Mutations in an antibody Fv against an Asticcacaulis AMP-dependent synthetase/ligase domain-containing protein

A site that mixes hydrophobic side chains with polar groups on loops and strands poses a double problem: a binder must cover the former without leaving the latter short of hydrogen bonds. Here that site belongs to an AMP-dependent synthetase/ligase domain-containing protein from Asticcacaulis. All structures and binding outcomes are computed predictions, not measurements.

Target sequence: MTIVERLNTAIAQAMQSQQVISQFDLTTADYNELRRLAAIGDLTAAGFDTAHVTFRGYPLHHNVVIGTSMAVTSRGAIFLWNALTEKTTPSGGGLRNSRA

Starting Fv: VH: DVQLQESGPSLVKPSQTLSLTCSVTGDSKNKNLWSWIRKFPGNRLEYMGYVIGGDFTLYNPSLKSRISITRDTSKNQYYLDLNSVTTEDTATYYCANNDKDYWGQGTLVTVSA VL: DIVLTQSPATLSVTPGNSVSLSCRASQSIGESLHWYQQKSHESPRLLIKAASILVSGIPSRFSGSGSGTDFTLSINSVETEDFGMYFCQQSKRFQVTFGGGTKLEIK

The two are predicted to dock like this:
Amino acid sequence: MTIVERLNTAIAQAMQSQQVISQFDLTTADYNELRRLAAIGDLTAAGFDTAHVTFRGYPLHHNVVIGTSMAVTSRGAIFLWNALTEKTTPSGGGLRNSRA
Amino acid sequence: DVQLQESGPSLVKPSQTLSLTCSVTGDSKNKNLWSWIRKFPGNRLEYMGYVIGGDFTLYNPSLKSRISITRDTSKNQYYLDLNSVTTEDTATYYCANNDKDYWGQGTLVTVSA
Amino acid sequence: DIVLTQSPATLSVTPGNSVSLSCRASQSIGESLHWYQQKSHESPRLLIKAASILVSGIPSRFSGSGSGTDFTLSINSVETEDFGMYFCQQSKRFQVTFGGGTKLEIK
Repeated sequence: MTIVERLNTAIAQAMQSQQVISQFDLTTADYNELRRLAAIGDLTAAGFDTAHVTFRGYPLHHNVVIGTSMAVTSRGAIFLWNALTEKTTPSGGGLRNSRA
Repeated sequence: DVQLQESGPSLVKPSQTLSLTCSVTGDSKNKNLWSWIRKFPGNRLEYMGYVIGGDFTLYNPSLKSRISITRDTSKNQYYLDLNSVTTEDTATYYCANNDKDYWGQGTLVTVSA
Repeated sequence: DIVLTQSPATLSVTPGNSVSLSCRASQSIGESLHWYQQKSHESPRLLIKAASILVSGIPSRFSGSGSGTDFTLSINSVETEDFGMYFCQQSKRFQVTFGGGTKLEIK
């Protein structure tokens, strides 16, 4: 999925679950791809406001420490998974919380 | 603007739990990701982990069995607990909000018998 | 594990001269390389994001370049306030790692 598709999917998921998105935290790779799409005039990036650094009105933050882009919400995070299988792992690597 | 300040003991004995508090003052709205980083003697930096929003945490695997990062939103405080410390855990500990590059001043913790 | 090797360990420079600091990654990290400054008795400060993006408020004499495994931080016309430690940091993988640092000192 493209970064734009993943952003829009997260917005839709937040609306469906009645979560409020406060901001997007993007990895370097995702942030650079969004900037690249905007720079070449790709219409799929029309929601990205480069002057205010927002996507569809939500602040975008380039986060230099995270491994997966996310929508930060009042309940935690909605992760911008690149594939459906990435969100099914119950435990393991660095993207899993220890409890909660 | 946001200000962060670390607090806790400056001396901890081996095998004990190191417990630190990060107190956040100012406008922390839209700042939901809070990190702990430490700097060892000799200037080596290590990223320890973070907490976001609804208690999601992510820890450096080298610390996973010993580390806990938690929060108390009513006090706007974030906590680091590091179990079973050794002298190798002697370091300056920082809390941070990394997407806005806000860091605490750092607190030196010495682990010594 | 991604190891970042910074060189030189210490760099002595006369104010007004230009310098370049090197960071090499043990495997390709694309542009996911960031630069920090830490002066004595201060917290680290982010200078450069994504190899080359200057952080707002950082003087334009700082610049960054590179991608993949080889990265450079350049300071054009070093000022006395620039002396201190410089660290690179990668975010390609979750286990964020830092380089060992370069000390920039007055010649």

Binder residues are labelled HC (heavy chain) or LC (light chain) and numbered sequentially along each chain; unlabelled residues are the target's. Each candidate is made from, and compared with, the baseline, the best design so far.

1. The first candidate changes HC leucine 33 to isoleucine, HC phenylalanine 56 to leucine and HC threonine 57 to leucine. HC Phe56 rests against Phe79, while the other two only graze the target. Introducing these mutations is predicted to lower binding. No reliable pose emerges, so lost aromatic packing is only one possible cause.

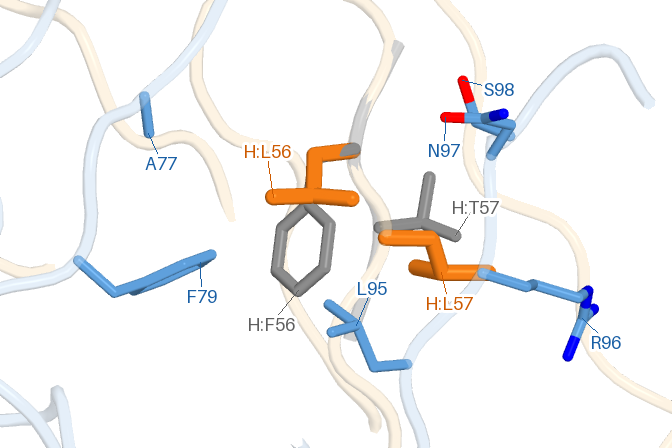
HC phenylalanine 56 and HC threonine 57 to leucine near Phe79 and Asn97, with old side chains gray, new ones orange and target residues blue. The close-ups each come from a single predicted structure, whose polar contacts are dashed; the text follows the consensus of the predictions, so the two can differ.

2. This candidate changes HC asparagine 32 to histidine, HC asparagine 98 to glycine and HC aspartate 99 to leucine. HC Asn32 hydrogen-bonds to Ser22, HC Asn98 contacts Val65, and HC Asp99 bonds to Gln23 and His61. The mutations are expected to lower affinity sharply. The complex is uncertain, but lost hydrogen bonds and a more flexible CDR-H3 could both contribute.

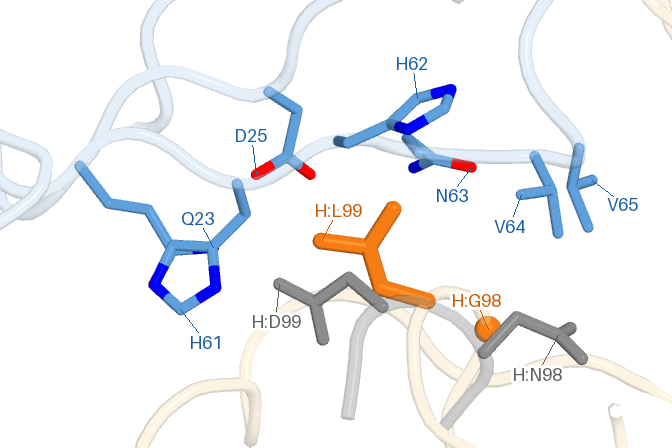
HC aspartate 99 to leucine and HC asparagine 98 to glycine, near Gln23, His61 and Val65.

3. LC serine 32 to arginine accompanies LC serine 91 to alanine. The first serine brushes Thr28 and Ala29, the second Thr28 and the Val64–Ile66 loop. With both mutations introduced, predicted affinity falls steeply. No dependable structure results, though arginine may be too bulky beside the target's helix.

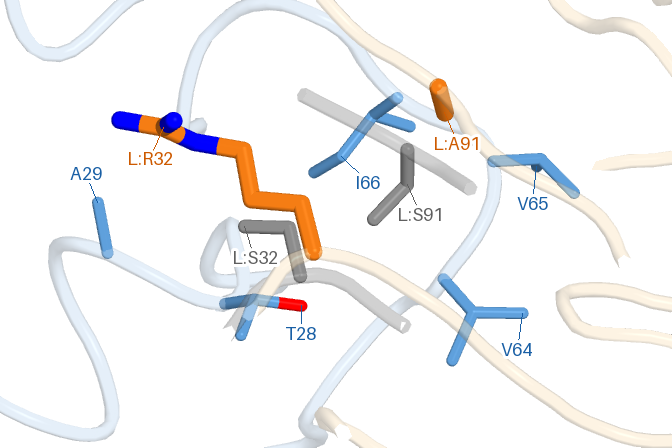
LC serine 91 to alanine and LC serine 32 to arginine, near Thr28, Ala29 and Val65.

4. HC phenylalanine 56 to tyrosine adds a hydroxyl to the ring touching Phe79, and LC serine 32 to tyrosine enlarges a residue skimming Thr28 and Ala29. Introducing the pair greatly lowers computed binding. The pose is unresolved, and crowding at either position is plausible.

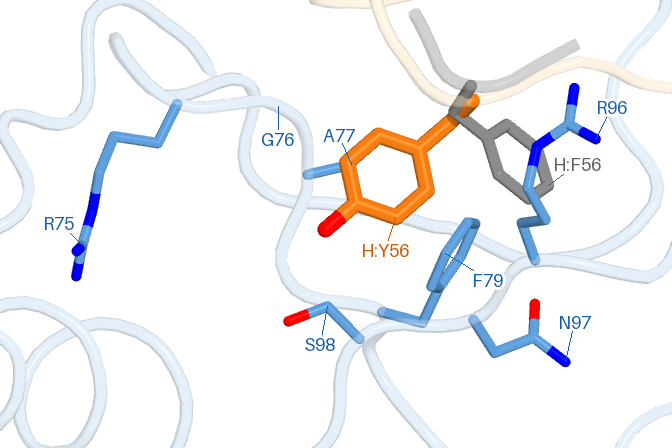
HC phenylalanine 56 to tyrosine, near Ala77 and Phe79.

5. The mutations are HC phenylalanine 56 to tryptophan, LC isoleucine 53 to glutamate and LC valine 96 to leucine. HC Phe56 contacts Phe79, LC Val96 contacts Val65, and LC Ile53 grazes target Asn32 and Arg35. The set is expected to leave affinity about the same and is not kept. HC Trp56 and LC Leu96 retain those partners, LC Glu53 hydrogen-bonds to His62, and HC Asn32 gains a bond to the Gly76 backbone. The larger hydrophobes seem tolerated, but the added bonds bring no evident benefit.

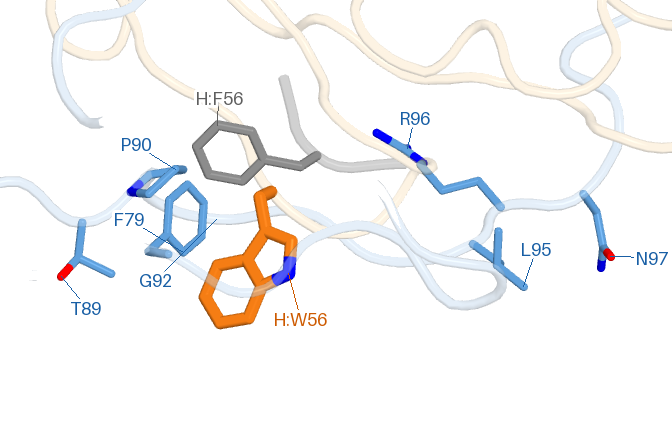
HC phenylalanine 56 to tryptophan, near Phe79 and Thr89.

6. HC leucine 33 to histidine is paired with HC isoleucine 52 to serine. The leucine lightly touches Asp25, Asn63, Val65 and Ile66, and the isoleucine lies against Met70. With these introduced, modelled affinity falls. The binder cannot be placed reliably; polar replacements may suit this largely hydrophobic patch poorly.

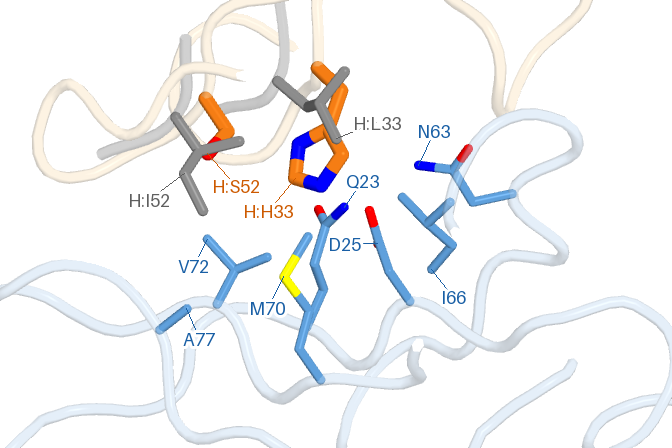
HC leucine 33 to histidine and HC isoleucine 52 to serine, near Ile66 and Met70.

7. HC phenylalanine 56 to tyrosine, at the Phe79 contact, returns with LC glutamine 89 to asparagine. The glutamine hydrogen-bonds to the Val64 backbone. Introducing both is predicted to lower binding severely. The new contacts are uncertain. Asparagine may be too short to reach that backbone, but the tyrosine shared with candidate 4 is also suspect.

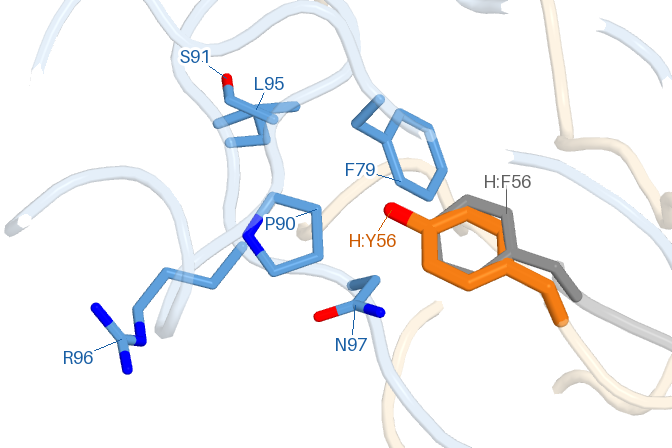
HC phenylalanine 56 to tyrosine, near Phe79 and Pro90.

8. This candidate changes HC glycine 54 to arginine, HC aspartate 99 to threonine and LC serine 32 to aspartate. The glycine skims Arg75 and the serine Thr28, while HC Asp99 bonds to Gln23 and His61 close to Asp25. The combination is expected to lower affinity greatly. Without a credible pose, the cause cannot be assigned.

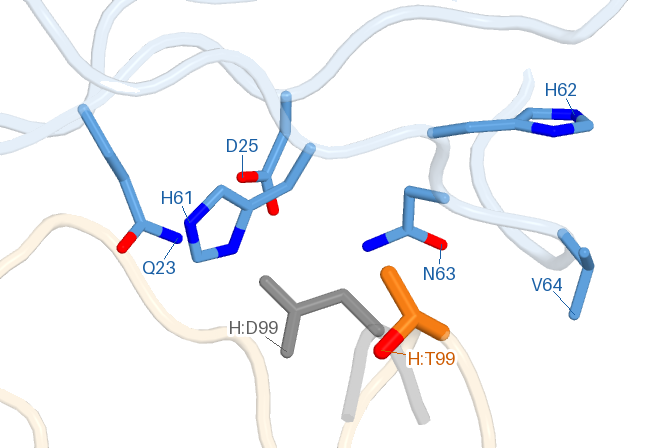
HC aspartate 99 to threonine, laid onto the baseline pose near Gln23, Asp25 and His61.

9. HC threonine 57 to asparagine and LC serine 32 to asparagine alter marginal contacts with Arg96–Ser98 and Thr28–Ala29, respectively. With both introduced, computed affinity falls sharply. No pose is trustworthy, and the slight original contacts do not explain the loss.

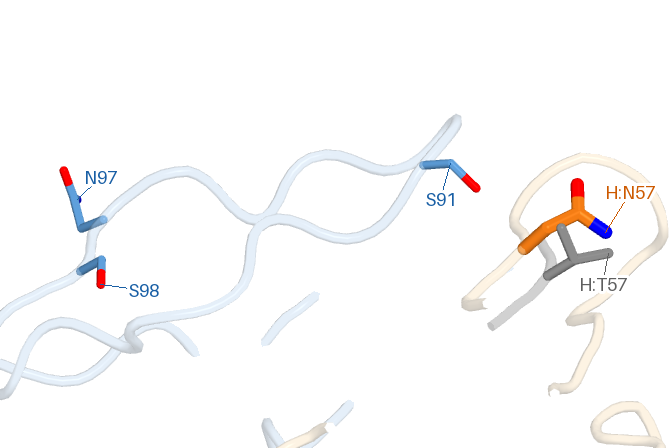
HC threonine 57 to asparagine, near Asn97 and Ser98.

10. LC serine 91 to alanine now accompanies LC phenylalanine 94 to asparagine. Both original residues only brush Val65. Introducing the pair is predicted to raise binding, and this candidate becomes the baseline. LC Ala91 packs against Val65, while LC Asn94 hydrogen-bonds to the Gly67 and Thr68 backbone and the Thr68 side chain. Together they appear to match both the nonpolar and polar parts of the loop. The result also points toward the arginine as the liability in candidate 3.

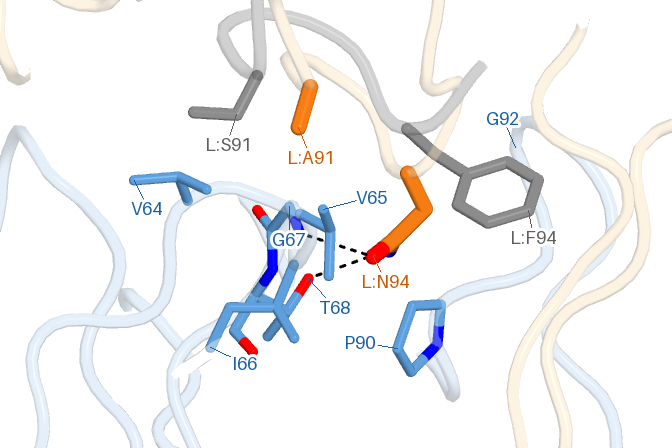
LC phenylalanine 94 to asparagine and LC serine 91 to alanine, near Val65, Gly67 and Thr68.

11. The mutations are HC leucine 33 to phenylalanine, HC isoleucine 52 to valine and HC aspartate 99 to threonine. In this baseline, the leucine contacts Val65, the isoleucine meets Met70 and Val72, and the aspartate sits near Asp25. The set is expected to raise affinity and is carried forward. HC Phe33 covers Asn63, Val65 and Ile66, HC Val52 keeps both partners, and HC Thr99 hydrogen-bonds to Asp25 and touches His61. Broader packing and relief of charge repulsion probably outweigh hydrogen bonds lost elsewhere, to target Gln23 and Asn32.

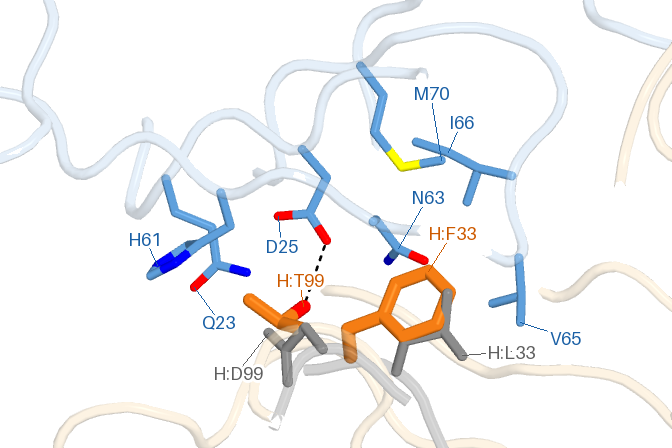
HC leucine 33 to phenylalanine and HC aspartate 99 to threonine, near Asp25, Val65 and Ile66.

12. This candidate changes HC tyrosine 50 to leucine, HC asparagine 98 to tyrosine and LC isoleucine 53 to leucine. HC Tyr50 lies against Ile66 and Met70, HC Asn98 meets Val65, and LC Ile53 is peripheral. With these introduced, predicted affinity falls steeply. The geometry is uncertain, but the changes may leave a gap over Ile66 and crowd Val65.

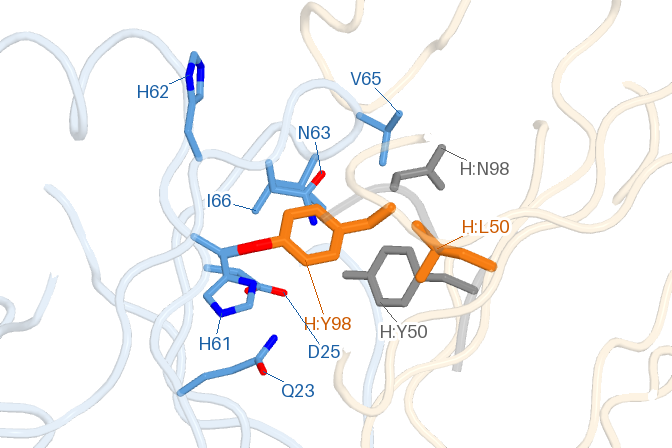
HC asparagine 98 to tyrosine and HC tyrosine 50 to leucine, near Val65 and Ile66.

13. HC phenylalanine 56 to threonine is paired with HC aspartate 101 to asparagine. The ring contacts Gly76, Phe79 and Thr89, whereas the aspartate has no persistent target partner. Introducing both raises modelled binding, giving a new baseline. HC Thr56 packs against Gly76, Ala77 and Phe79 and hydrogen-bonds to the Ala77 backbone. HC Thr99 trades its Asp25 bond for one to the Val64 backbone, and LC Glu31 regains its bond to target Asn32. Threonine's combination of methyl and hydroxyl may suit this strand, although removing the charge at HC 101 could help indirectly.

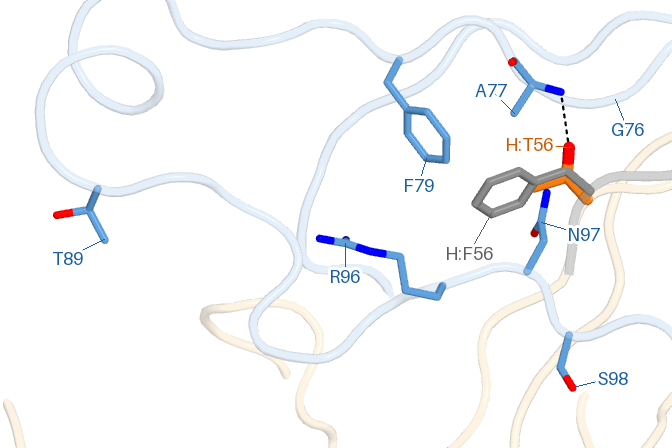
HC phenylalanine 56 to threonine, near Gly76, Ala77 and Phe79.

14. HC lysine 31 to alanine accompanies LC serine 32 to aspartate. The lysine makes no lasting target contact, and the serine now rests on Thr28. The mutations are expected to leave affinity essentially intact and are not kept. The pose shifts: LC Asp32 hydrogen-bonds to Thr28, HC Thr99 exchanges its Val64 bond for bonds to Gln23 and Asp25, and HC Tyr50 leaves Ile66. Gains and losses plausibly cancel.

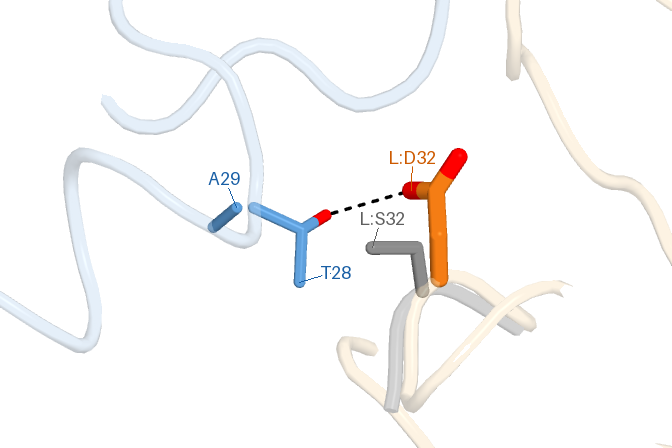
LC serine 32 to aspartate, near Thr28 and Ala29.

15. HC glycine 54 to arginine is combined with LC serine 32 to aspartate. The glycine skims Thr73–Gly76, and the serine contacts Thr28. With both introduced, computed affinity holds roughly steady, and the baseline stands. In a shifted pose, HC Arg54 makes backbone-to-backbone bonds with Ser74 and Arg75, and LC Asp32 bonds to Thr28. Repulsion from Arg75 and lost contacts with Ile66 and Val64 may offset these gains. All three mutations of candidate 8 are present here, suggesting that their effect depends on the surrounding interface.

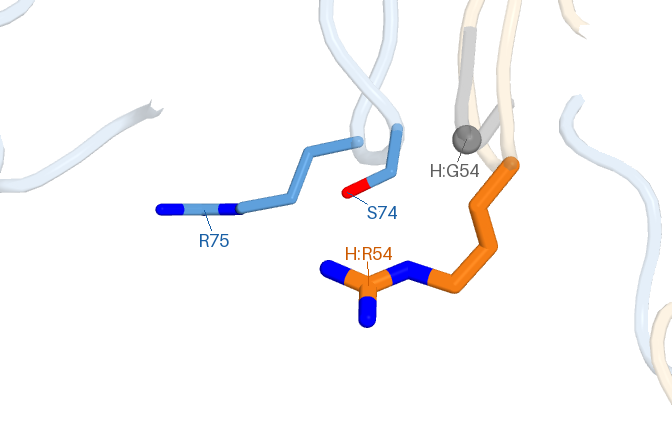
HC glycine 54 to arginine near Ser74 and Arg75, with the baseline binder laid onto the new pose.

16. This candidate changes HC phenylalanine 33 to isoleucine and HC leucine 58 to threonine. The ring covers Asn63, Val65 and Ile66, while the leucine has no stable target contact. Introducing the pair is predicted to lower binding. HC Ile33 contacts Asp25 and Met70 instead, HC Thr58 grazes Gly92, and HC Thr99 and LC Asn94 lose their bonds to the loop backbone. The ring may help seat that loop against both chains, though its effect is not isolated.

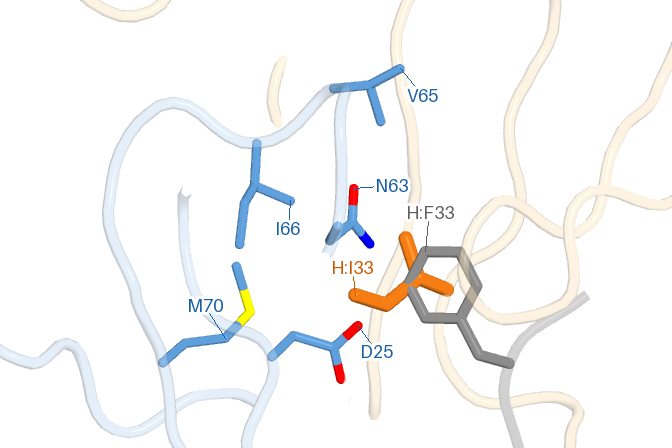
HC phenylalanine 33 to isoleucine, near Asp25, Val65, Ile66 and Met70.

The best design is candidate 13, with a confidently modelled interface and far better predicted binding than the start. It accumulates LC Ala91 and LC Asn94 from candidate 10, HC Phe33, HC Val52 and HC Thr99 from candidate 11, and its own HC Thr56 and HC Asn101.

Final Fv: VH: DVQLQESGPSLVKPSQTLSLTCSVTGDSKNKNFWSWIRKFPGNRLEYMGYVVGGDTTLYNPSLKSRISITRDTSKNQYYLDLNSVTTEDTATYYCANNTKNYWGQGTLVTVSA VL: DIVLTQSPATLSVTPGNSVSLSCRASQSIGESLHWYQQKSHESPRLLIKAASILVSGIPSRFSGSGSGTDFTLSINSVETEDFGMYFCQQAKRNQVTFGGGTKLEIK

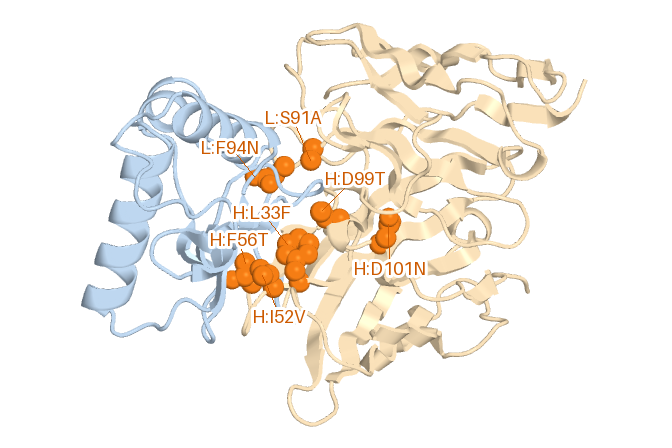
The final complex, with the target pale blue, the binder pale orange and side chains that differ from the start as orange spheres.

The predictions favor a binder that encloses the target's Asn63–Thr68 loop. Aromatic rings at HC 33, HC 47 and HC 50, with aliphatic residues at LC 46, LC 91 and LC 96, cover its hydrophobic side chains. Neutral polar residues, HC Thr99, LC Gln89 and LC Asn94, hydrogen-bond to its backbone. On the neighboring strands, the favored partners are a branched hydrophobe at HC 52 for Met70 and Val72, and threonine at HC 56 for Ala77 and Phe79.

Because the mutations come in groups, the cautions are tentative. The predictions argue against negative charge beside Asp25, isoleucine or histidine at HC 33, tyrosine at HC 56, glycine or tyrosine at HC 98, bulky residues at LC 32 and a shorter side chain at LC 89. New peripheral hydrogen bonds bring no clear predicted gain when contacts with the central loop are lost in exchange.